An arginine extends from a helix of the transcriptional activator protein CzcR, offering a charged tip that can pair with acids and a long stem that can lie against nonpolar groups. What should a binder bring to the surface around it? We take CzcR as our target and follow a 67-residue minibinder as it is mutated.

Target sequence: MSTKLLLVEDNASTRASLLETLAATPFVVSCANDGLDGLNQAKATPFDVVLIDHKMPLMDGLSLIRTLRTLPAYAQTPLILLSTQDSSQLDEMGQRSGADLSLAKPVDGQRLLELLADLWQTMQTPKQSAQI

Starting binder: SPMTKAEKRALFAAVYDPFEAESDRKLAELRARGASDDEIDDLENRITRVILFLVSLYDAMMAMDDQ

The two are predicted to dock like this:
């Protein structure tokens, strides 16, 4: 049982840096170069976590997050917005679009690893009070 | 003549990118005026409906070559 992470990031050097950090995690990582590519990959394969850059060509991160939340497979999936600044307005816009949280760029590798470790633990011990 | 995947993607971008830019600008204007959460939600919902429509057109274009 592998846990899958989709990284949606158009900048090649940022993507390479994030992939280096992500290599220390138990996630199997796929990359998308823009929001449309990210949406297409997300529709083809259910991911357990999606990291999404805010500003990208061809569907920015907020638009992508809002669209993913319309898909049943992504109703509960952790969606993490990567932004250029840690502003309360952008954090609010991300949450209204359906993001679970945001991280300021440049992304601190230790902070990202701590976040992903917490998320991975949640996936190993299902805590939802599932009433179906 | 049939369009390539790159041409279909470029056609989508030519429609989608200006729509997204205008949507971002309208949302920024609402926030700058202190618009209510309900007003912002209403605009965001309308934007999302258009995005879903544009994506459905793109999906249809991509599926045409599979027929």
């Amino acid at each position: 049982m592998s846990t899958k992470l989709l990284l949606v990031e158009d900048n090649a050097s940022t993507r390479a840096s994030l992939l280096e950090t992500l290599a220390a995690t138990p996630f199997v990582v796929s990359c998308a170069n823009d929001g449309l590519d990210g949406l297409n990959q997300a529709k083809a394969t259910p991911f357990d976590v999606v990291l999404i850059d805010h500003k990208m060509p061809l569907m920015d991160g907020l638009s992508l997050i809002r669209t993913l939340r319309t898909l049943p497979a992504y109703a509960q999936t952790p969606l993490i917005l990567l932004s250029t600044q840690d502003s309360s307005q952008l954090d609010e816009m991300g949450q209204r679009s359906g993001a679970d949280l945001s991280l300021a760029k440049p992304v601190d590798g230790q902070r990202l690893l701590e976040l992903l470790a917490d998320l991975w633990q949640t996936m190993q011990t299902p805590k939802q009070s599932a009433q179906i | 003549s049939p369009m390539t995947k790159a041409e279909k993607r470029a056609l989508f971008a030519a429609v989608y990118d200006p729509f997204e830019a205008e949507s971002d600008r309208k949302l920024a204007e609402l926030r700058a005026r202190g618009a209510s959460d309900d007003e912002i939600d209403d605009l965001e919902n309308r934007i999302t409906r258009v995005i879903l429509f544009l994506v459905s057109l793109y999906d249809a274009m991509m599926a045409m070559d599979d027929q």

Nothing here is measured in a lab: the structures are predicted, and each effect is judged by computation. Every mutation is in the binder, and each step is made on, and compared with, the best design so far, called the baseline.

Problem. What does T48Y+L52K, on the second helix, do to the starting design?

Solution. It is predicted to impair binding and is dropped. The helix gains a ring and a positive charge, but neither design can be placed reliably on the target, so contacts offer no explanation.

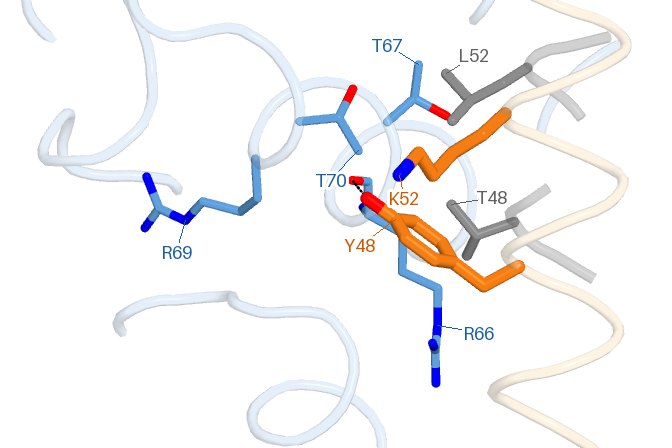
T48Y+L52K near target Arg66, Thr67, Arg69 and Thr70, with old side chains gray, new ones orange and target residues blue. Throughout, dashed lines are the polar contacts of just the one model drawn; the text follows the consensus of the predictions, so the two can differ.

Problem. How does A13E+D24E fare on the first helix?

Solution. Predicted affinity decreases, so the baseline stands. One mutation adds an acid and the other lengthens one, with the binder's placement still too uncertain to interpret.

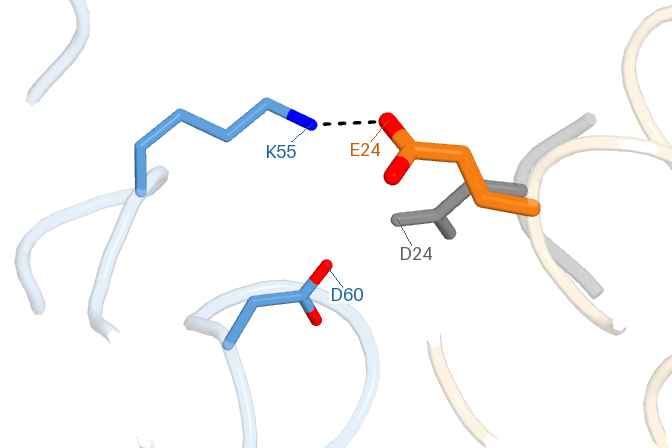
D24E beside target Lys55 and Asp60.

Problem. What about D37E, on the second helix?

Solution. This is predicted to be harmless, but brings no gain and is not kept. The same charge reaches one carbon farther, and the docking remains unresolved.

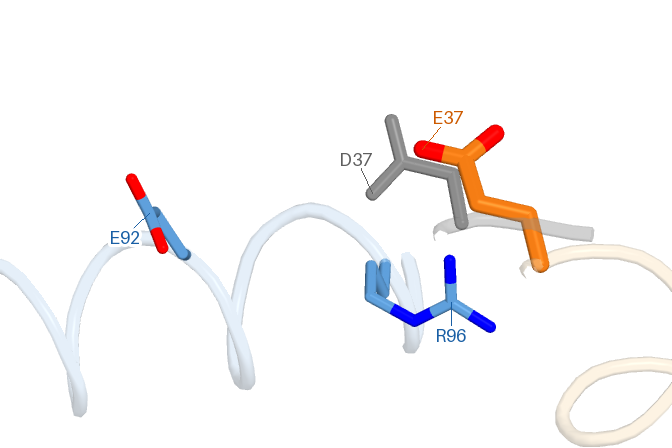
D37E with target Glu92 and Arg96.

Problem. What follows from Y16L+E20H+L52S, spanning both helices?

Solution. The combination is computed to be unfavorable and is discarded. It gives up a phenol ring, an acid and a nonpolar side chain, but without a trustworthy complex we cannot say which matters.

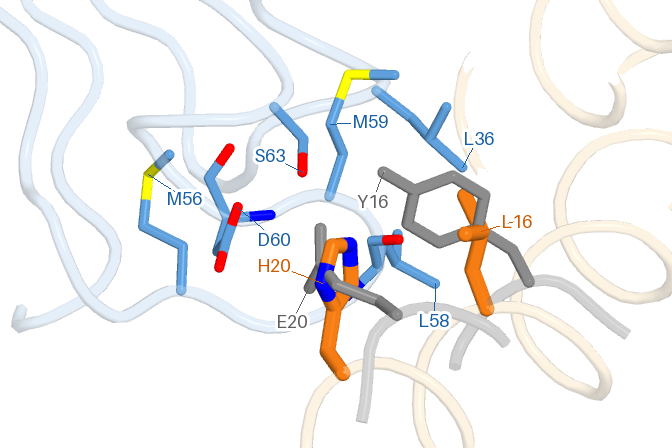
Y16L+E20H among target Leu36, Leu58, Met59, Asp60 and Ser63.

Problem. How does the second helix take N45W?

Solution. Predicted affinity is about unchanged, and we keep the starting design. The large tryptophan finds no consistent partner on the target, which may be why it matters so little.

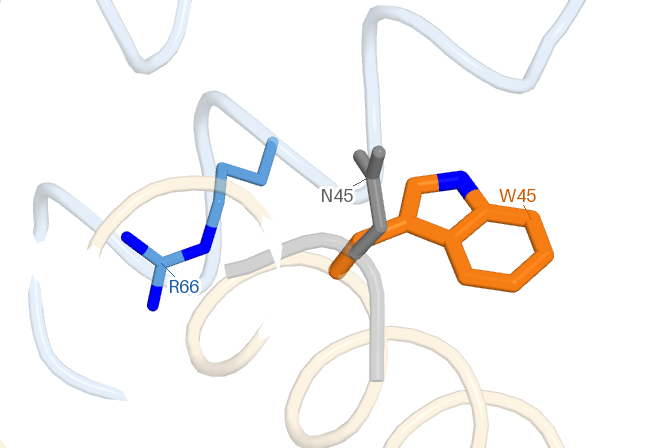
N45W with target Arg66.

Problem. What comes of S36D+D59E, in the connecting loop and second helix?

Solution. The pair is computed to be neutral and is not carried forward. Binder Glu59 forms a salt bridge with target Lys43, while Asp36 in the binder's loop has no lasting contact. A plausible charge pair need not improve a design.

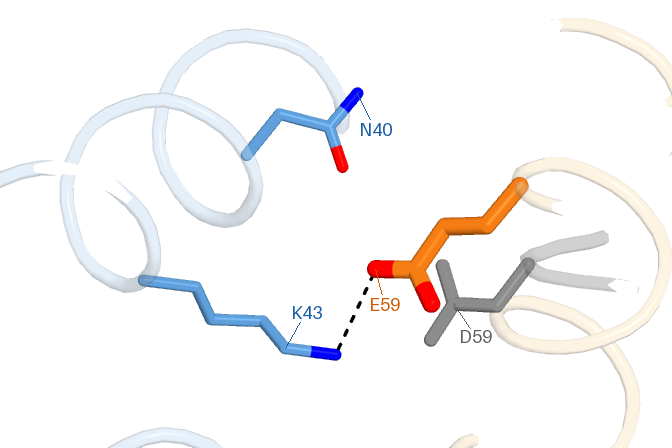
D59E near target Asn40 and Lys43.

Problem. Where does Y16G+D41W+I51Y lead?

Solution. This variant is expected to be a weaker binder and is set aside. Glycine could loosen the first helix while two rings crowd the second, although the uncertain placement leaves that a guess.

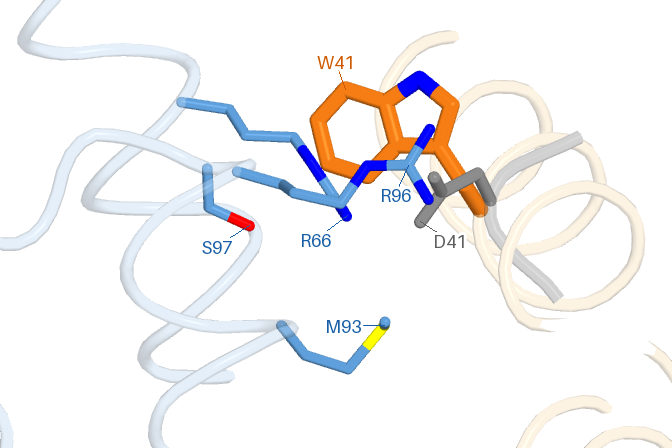
D41W near target Arg66, Met93 and Arg96, with the old binder laid onto the new pose.

Problem. What happens with R31I, late in the first helix?

Solution. It is predicted to improve binding and becomes the baseline. The previously unsettled binder now has a defined position, with Ile31 against target Glu92, Met93 and Arg96, our opening arginine. Trading a positive charge for a nonpolar branch plausibly removes repulsion from Arg96 and adds packing.

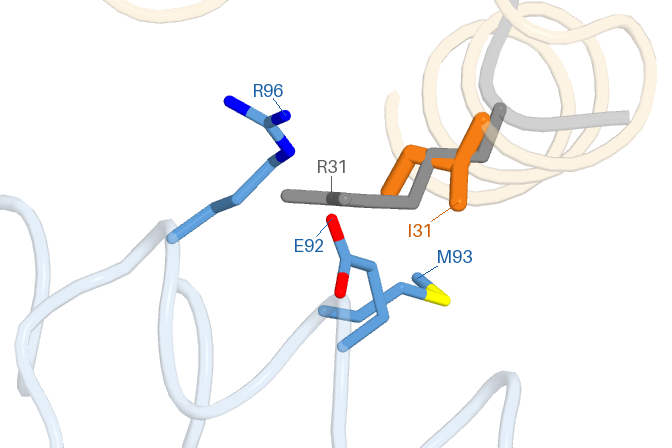
R31I with target Glu92, Met93 and Arg96, the old binder superimposed on the new pose.

Problem. How does this baseline respond to A13W+E20V+Y58K, across both helices?

Solution. Predicted affinity decreases sharply, and the mutations are dropped. In the baseline, Ala13 grazes target Leu58 and Tyr58 rests on target Leu36. Binder Glu20 lies against target Met59 and Asp60, hydrogen bonding to Ser63 and the Asp60 backbone. Valine's side chain cannot form such bonds, but any of the mutations could explain why the variant no longer docks reliably.

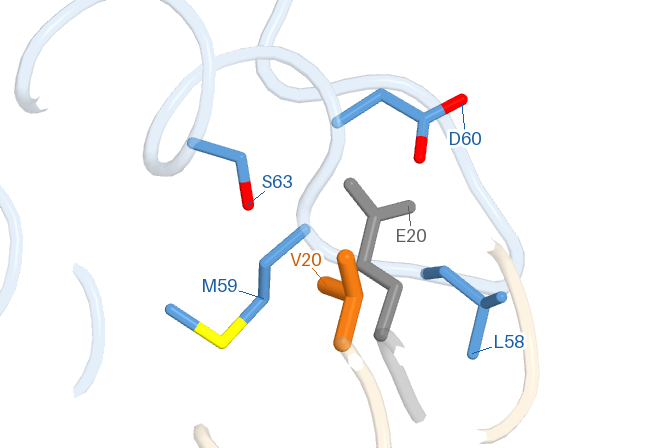
E20V beside target Leu58, Met59, Asp60 and Ser63.

Problem. And E20K+D41W+D59T, also on both helices?

Solution. These are predicted to be very harmful, so the baseline holds. Lysine might seem a match for target Asp60, yet it cannot accept hydrogen bonds as Glu20 can, and the placement becomes uncertain. Binder Asp41 only brushes target Arg96 in the baseline, as Asp59 does target Asn40 and Lys43. That makes position 20 the likeliest cause, though it is not isolated.

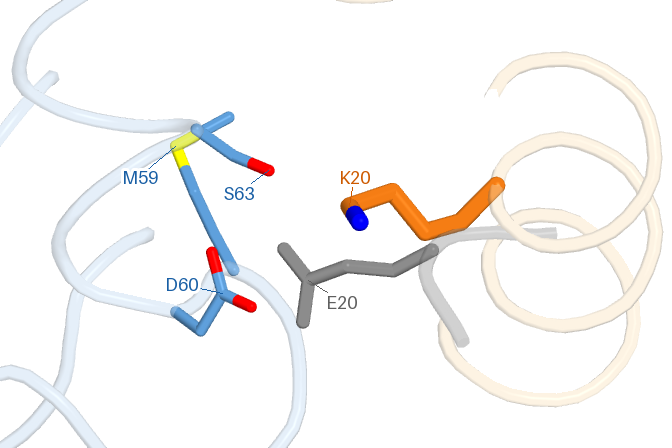
E20K near target Met59, Asp60 and Ser63.

Problem. What should we expect from I40L, early in the second helix?

Solution. Predicted affinity increases greatly, and Leu40 joins the baseline. Both isomers lie against target Arg96, so the contacts do not explain the gain. Leucine may fit the arginine's stem better, and it generally favors helices more than isoleucine does.

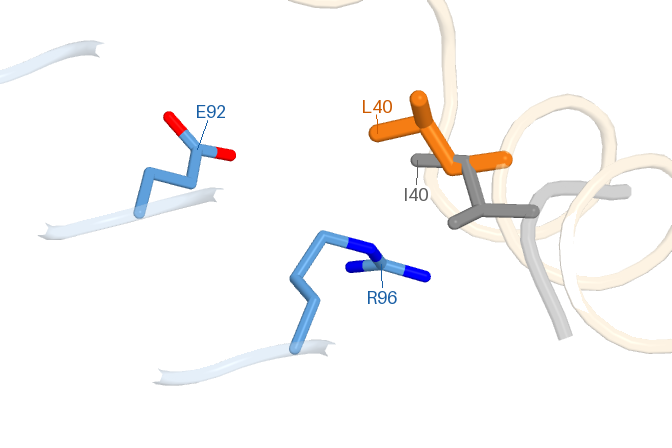
I40L beside target Glu92 and Arg96.

Problem. What does I51Q do, midway along that helix?

Solution. It is computed to be strongly unfavorable and is rejected. Ile51 sits against target Ser63; glutamine keeps that contact and adds a hydrogen bond, while binder Ile47 gains contact with target Arg66. The new bond probably fails to repay the cost of taking an amide out of water.

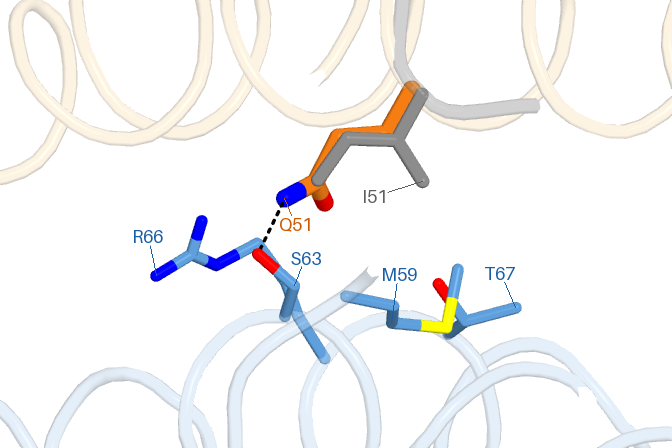
I51Q among target Met59, Ser63, Arg66 and Thr67.

Problem. How about I51M at the same position?

Solution. Methionine is predicted to impair binding, though less severely, and isoleucine stays. The new side chain reaches target Met59 as well as Ser63. Together, these two steps suggest that a compact, branched, nonpolar residue suits this spot better than a flexible one.

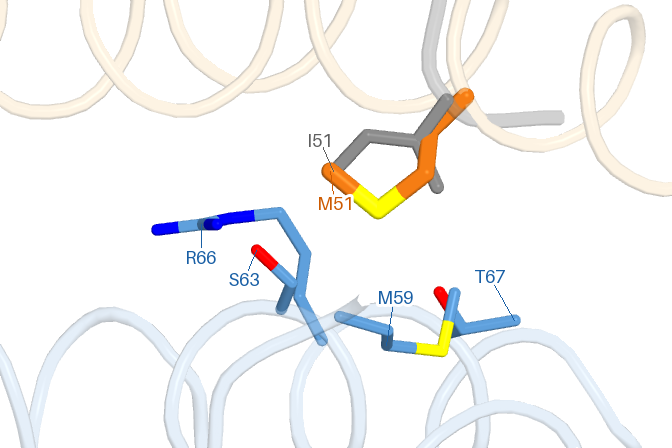
I51M among target Met59, Ser63, Arg66 and Thr67.

Problem. What is the effect of E44Y, on the second helix?

Solution. The variant is expected to be a much weaker binder and is discarded. Glu44 forms salt bridges with target Arg66 and Arg96, whereas tyrosine merely leans on them. Losing that charge pairing is the likely cause. Binder Arg9 also loses contact with target Leu58, and binder Ile51 with target Ser63.

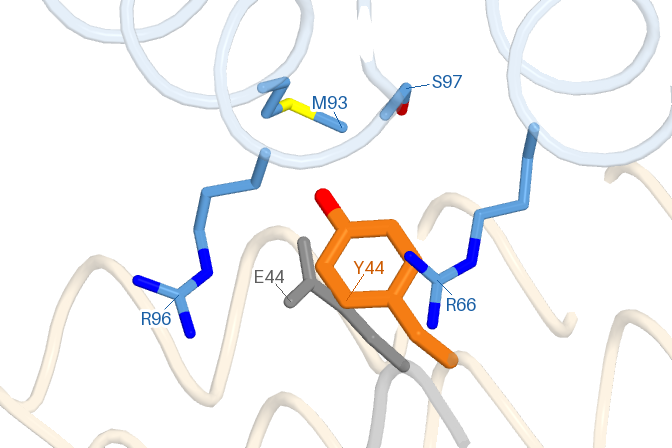
E44Y with target Arg66, Met93 and Arg96.

Problem. How does D24N+D41S, one mutation per helix, turn out?

Solution. The pair is predicted to be helpful and enters the baseline. Asp24 has a salt bridge to target Lys55 but sits near the like charge of target Asp60; asparagine gives up the bridge and hydrogen bonds to Asp60. Ser41 replaces a salt bridge to target Arg96 with a hydrogen bond, and binder Ile31 gains contact with target Gln89. Relieved repulsion may outweigh the lost bridges, but neither mutation is tested alone.

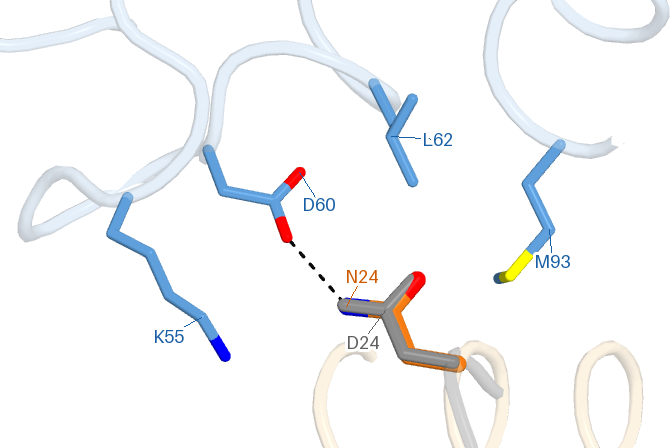
D24N near target Lys55 and Asp60.

Problem. What results from F12W+N24H+I47K, across the two helices?

Solution. It is predicted to impair binding severely and is not kept. Trp12 retains the phenylalanine's contacts with target Leu36 and Leu58, adding Met59 and a hydrogen bond to the Leu58 backbone. His24 still bonds to target Asp60, while Lys47 loses a marginal contact with target Arg66.

Elsewhere, binder Leu27 meets target Met93 and binder Thr48 bonds to Arg66. However, binder Glu20 lets go of target Met59 and the Asp60 backbone, and the backbone of binder Ala28 loses its bond to target Gln89. The bulkier residues may shift the interface at a net cost.

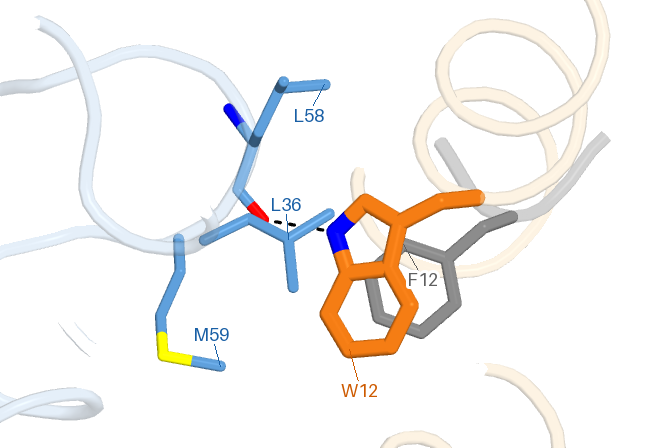
F12W with target Leu36, Leu58 and Met59.

Problem. What do we get from D17N+A28T+N45D, again on both helices?

Solution. The set is computed to be favorable and is adopted. Position 17 still only skims target Leu58, and position 45 still lacks a stable partner. Thr28 keeps the backbone hydrogen bond to target Gln89 but loses alanine's packing against target Met93, while binder Ile31 parts from Gln89. These contacts do not account for the gain.

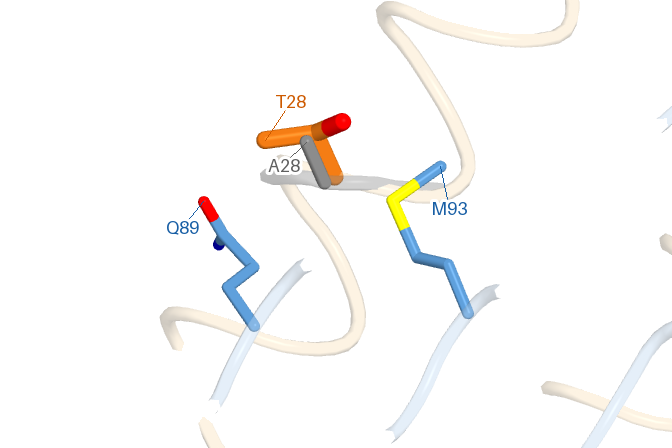
A28T beside target Gln89 and Met93.

The best design overall carries D17N+D24N+A28T+R31I+I40L+D41S+N45D. Its interface is confidently modelled, and it is expected to be a much stronger binder than the start.

Final binder: SPMTKAEKRALFAAVYNPFEAESNRKLTELIARGASDDELSDLEDRITRVILFLVSLYDAMMAMDDQ

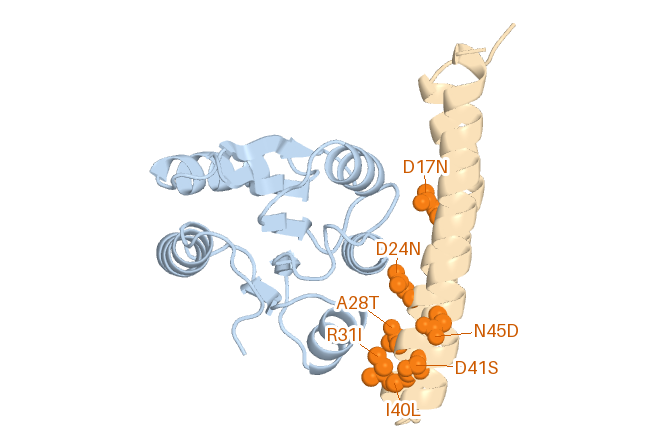
The whole final complex, with the target pale blue, the binder pale orange and side chains that differ from the start as orange spheres.

So what does CzcR want from a binder? Around target Arg96, the predictions favor nonpolar packing together with polar partners. Binder Leu40 lies against the arginine, Asp37 and Glu44 pair with its charge, and Ser41 hydrogen bonds to it, while Ile31 covers target Glu92 and Met93. Single mutations support Ile31, Leu40 and Glu44.

Near target Met59, Asp60 and Ser63, the favored design has a hydrogen-bonding glutamate at binder position 20, a neutral amide at 24, tyrosine at 16 and compact isoleucine at 51. Other contacts are modelled but not individually tested: aromatic Phe12 and Tyr58 on target Leu36, nonpolar Leu52 and Val55 on target Thr70 and Leu39, and salt bridges from Arg9 and Asp59 to target Asp34 and Lys43.

The predictions argue against arginine at binder position 31, tyrosine in place of the acid at 44, and long or polar side chains at 51. Less certainly, they discourage replacing Glu20, or adding bulk that gains new contacts by disturbing existing ones.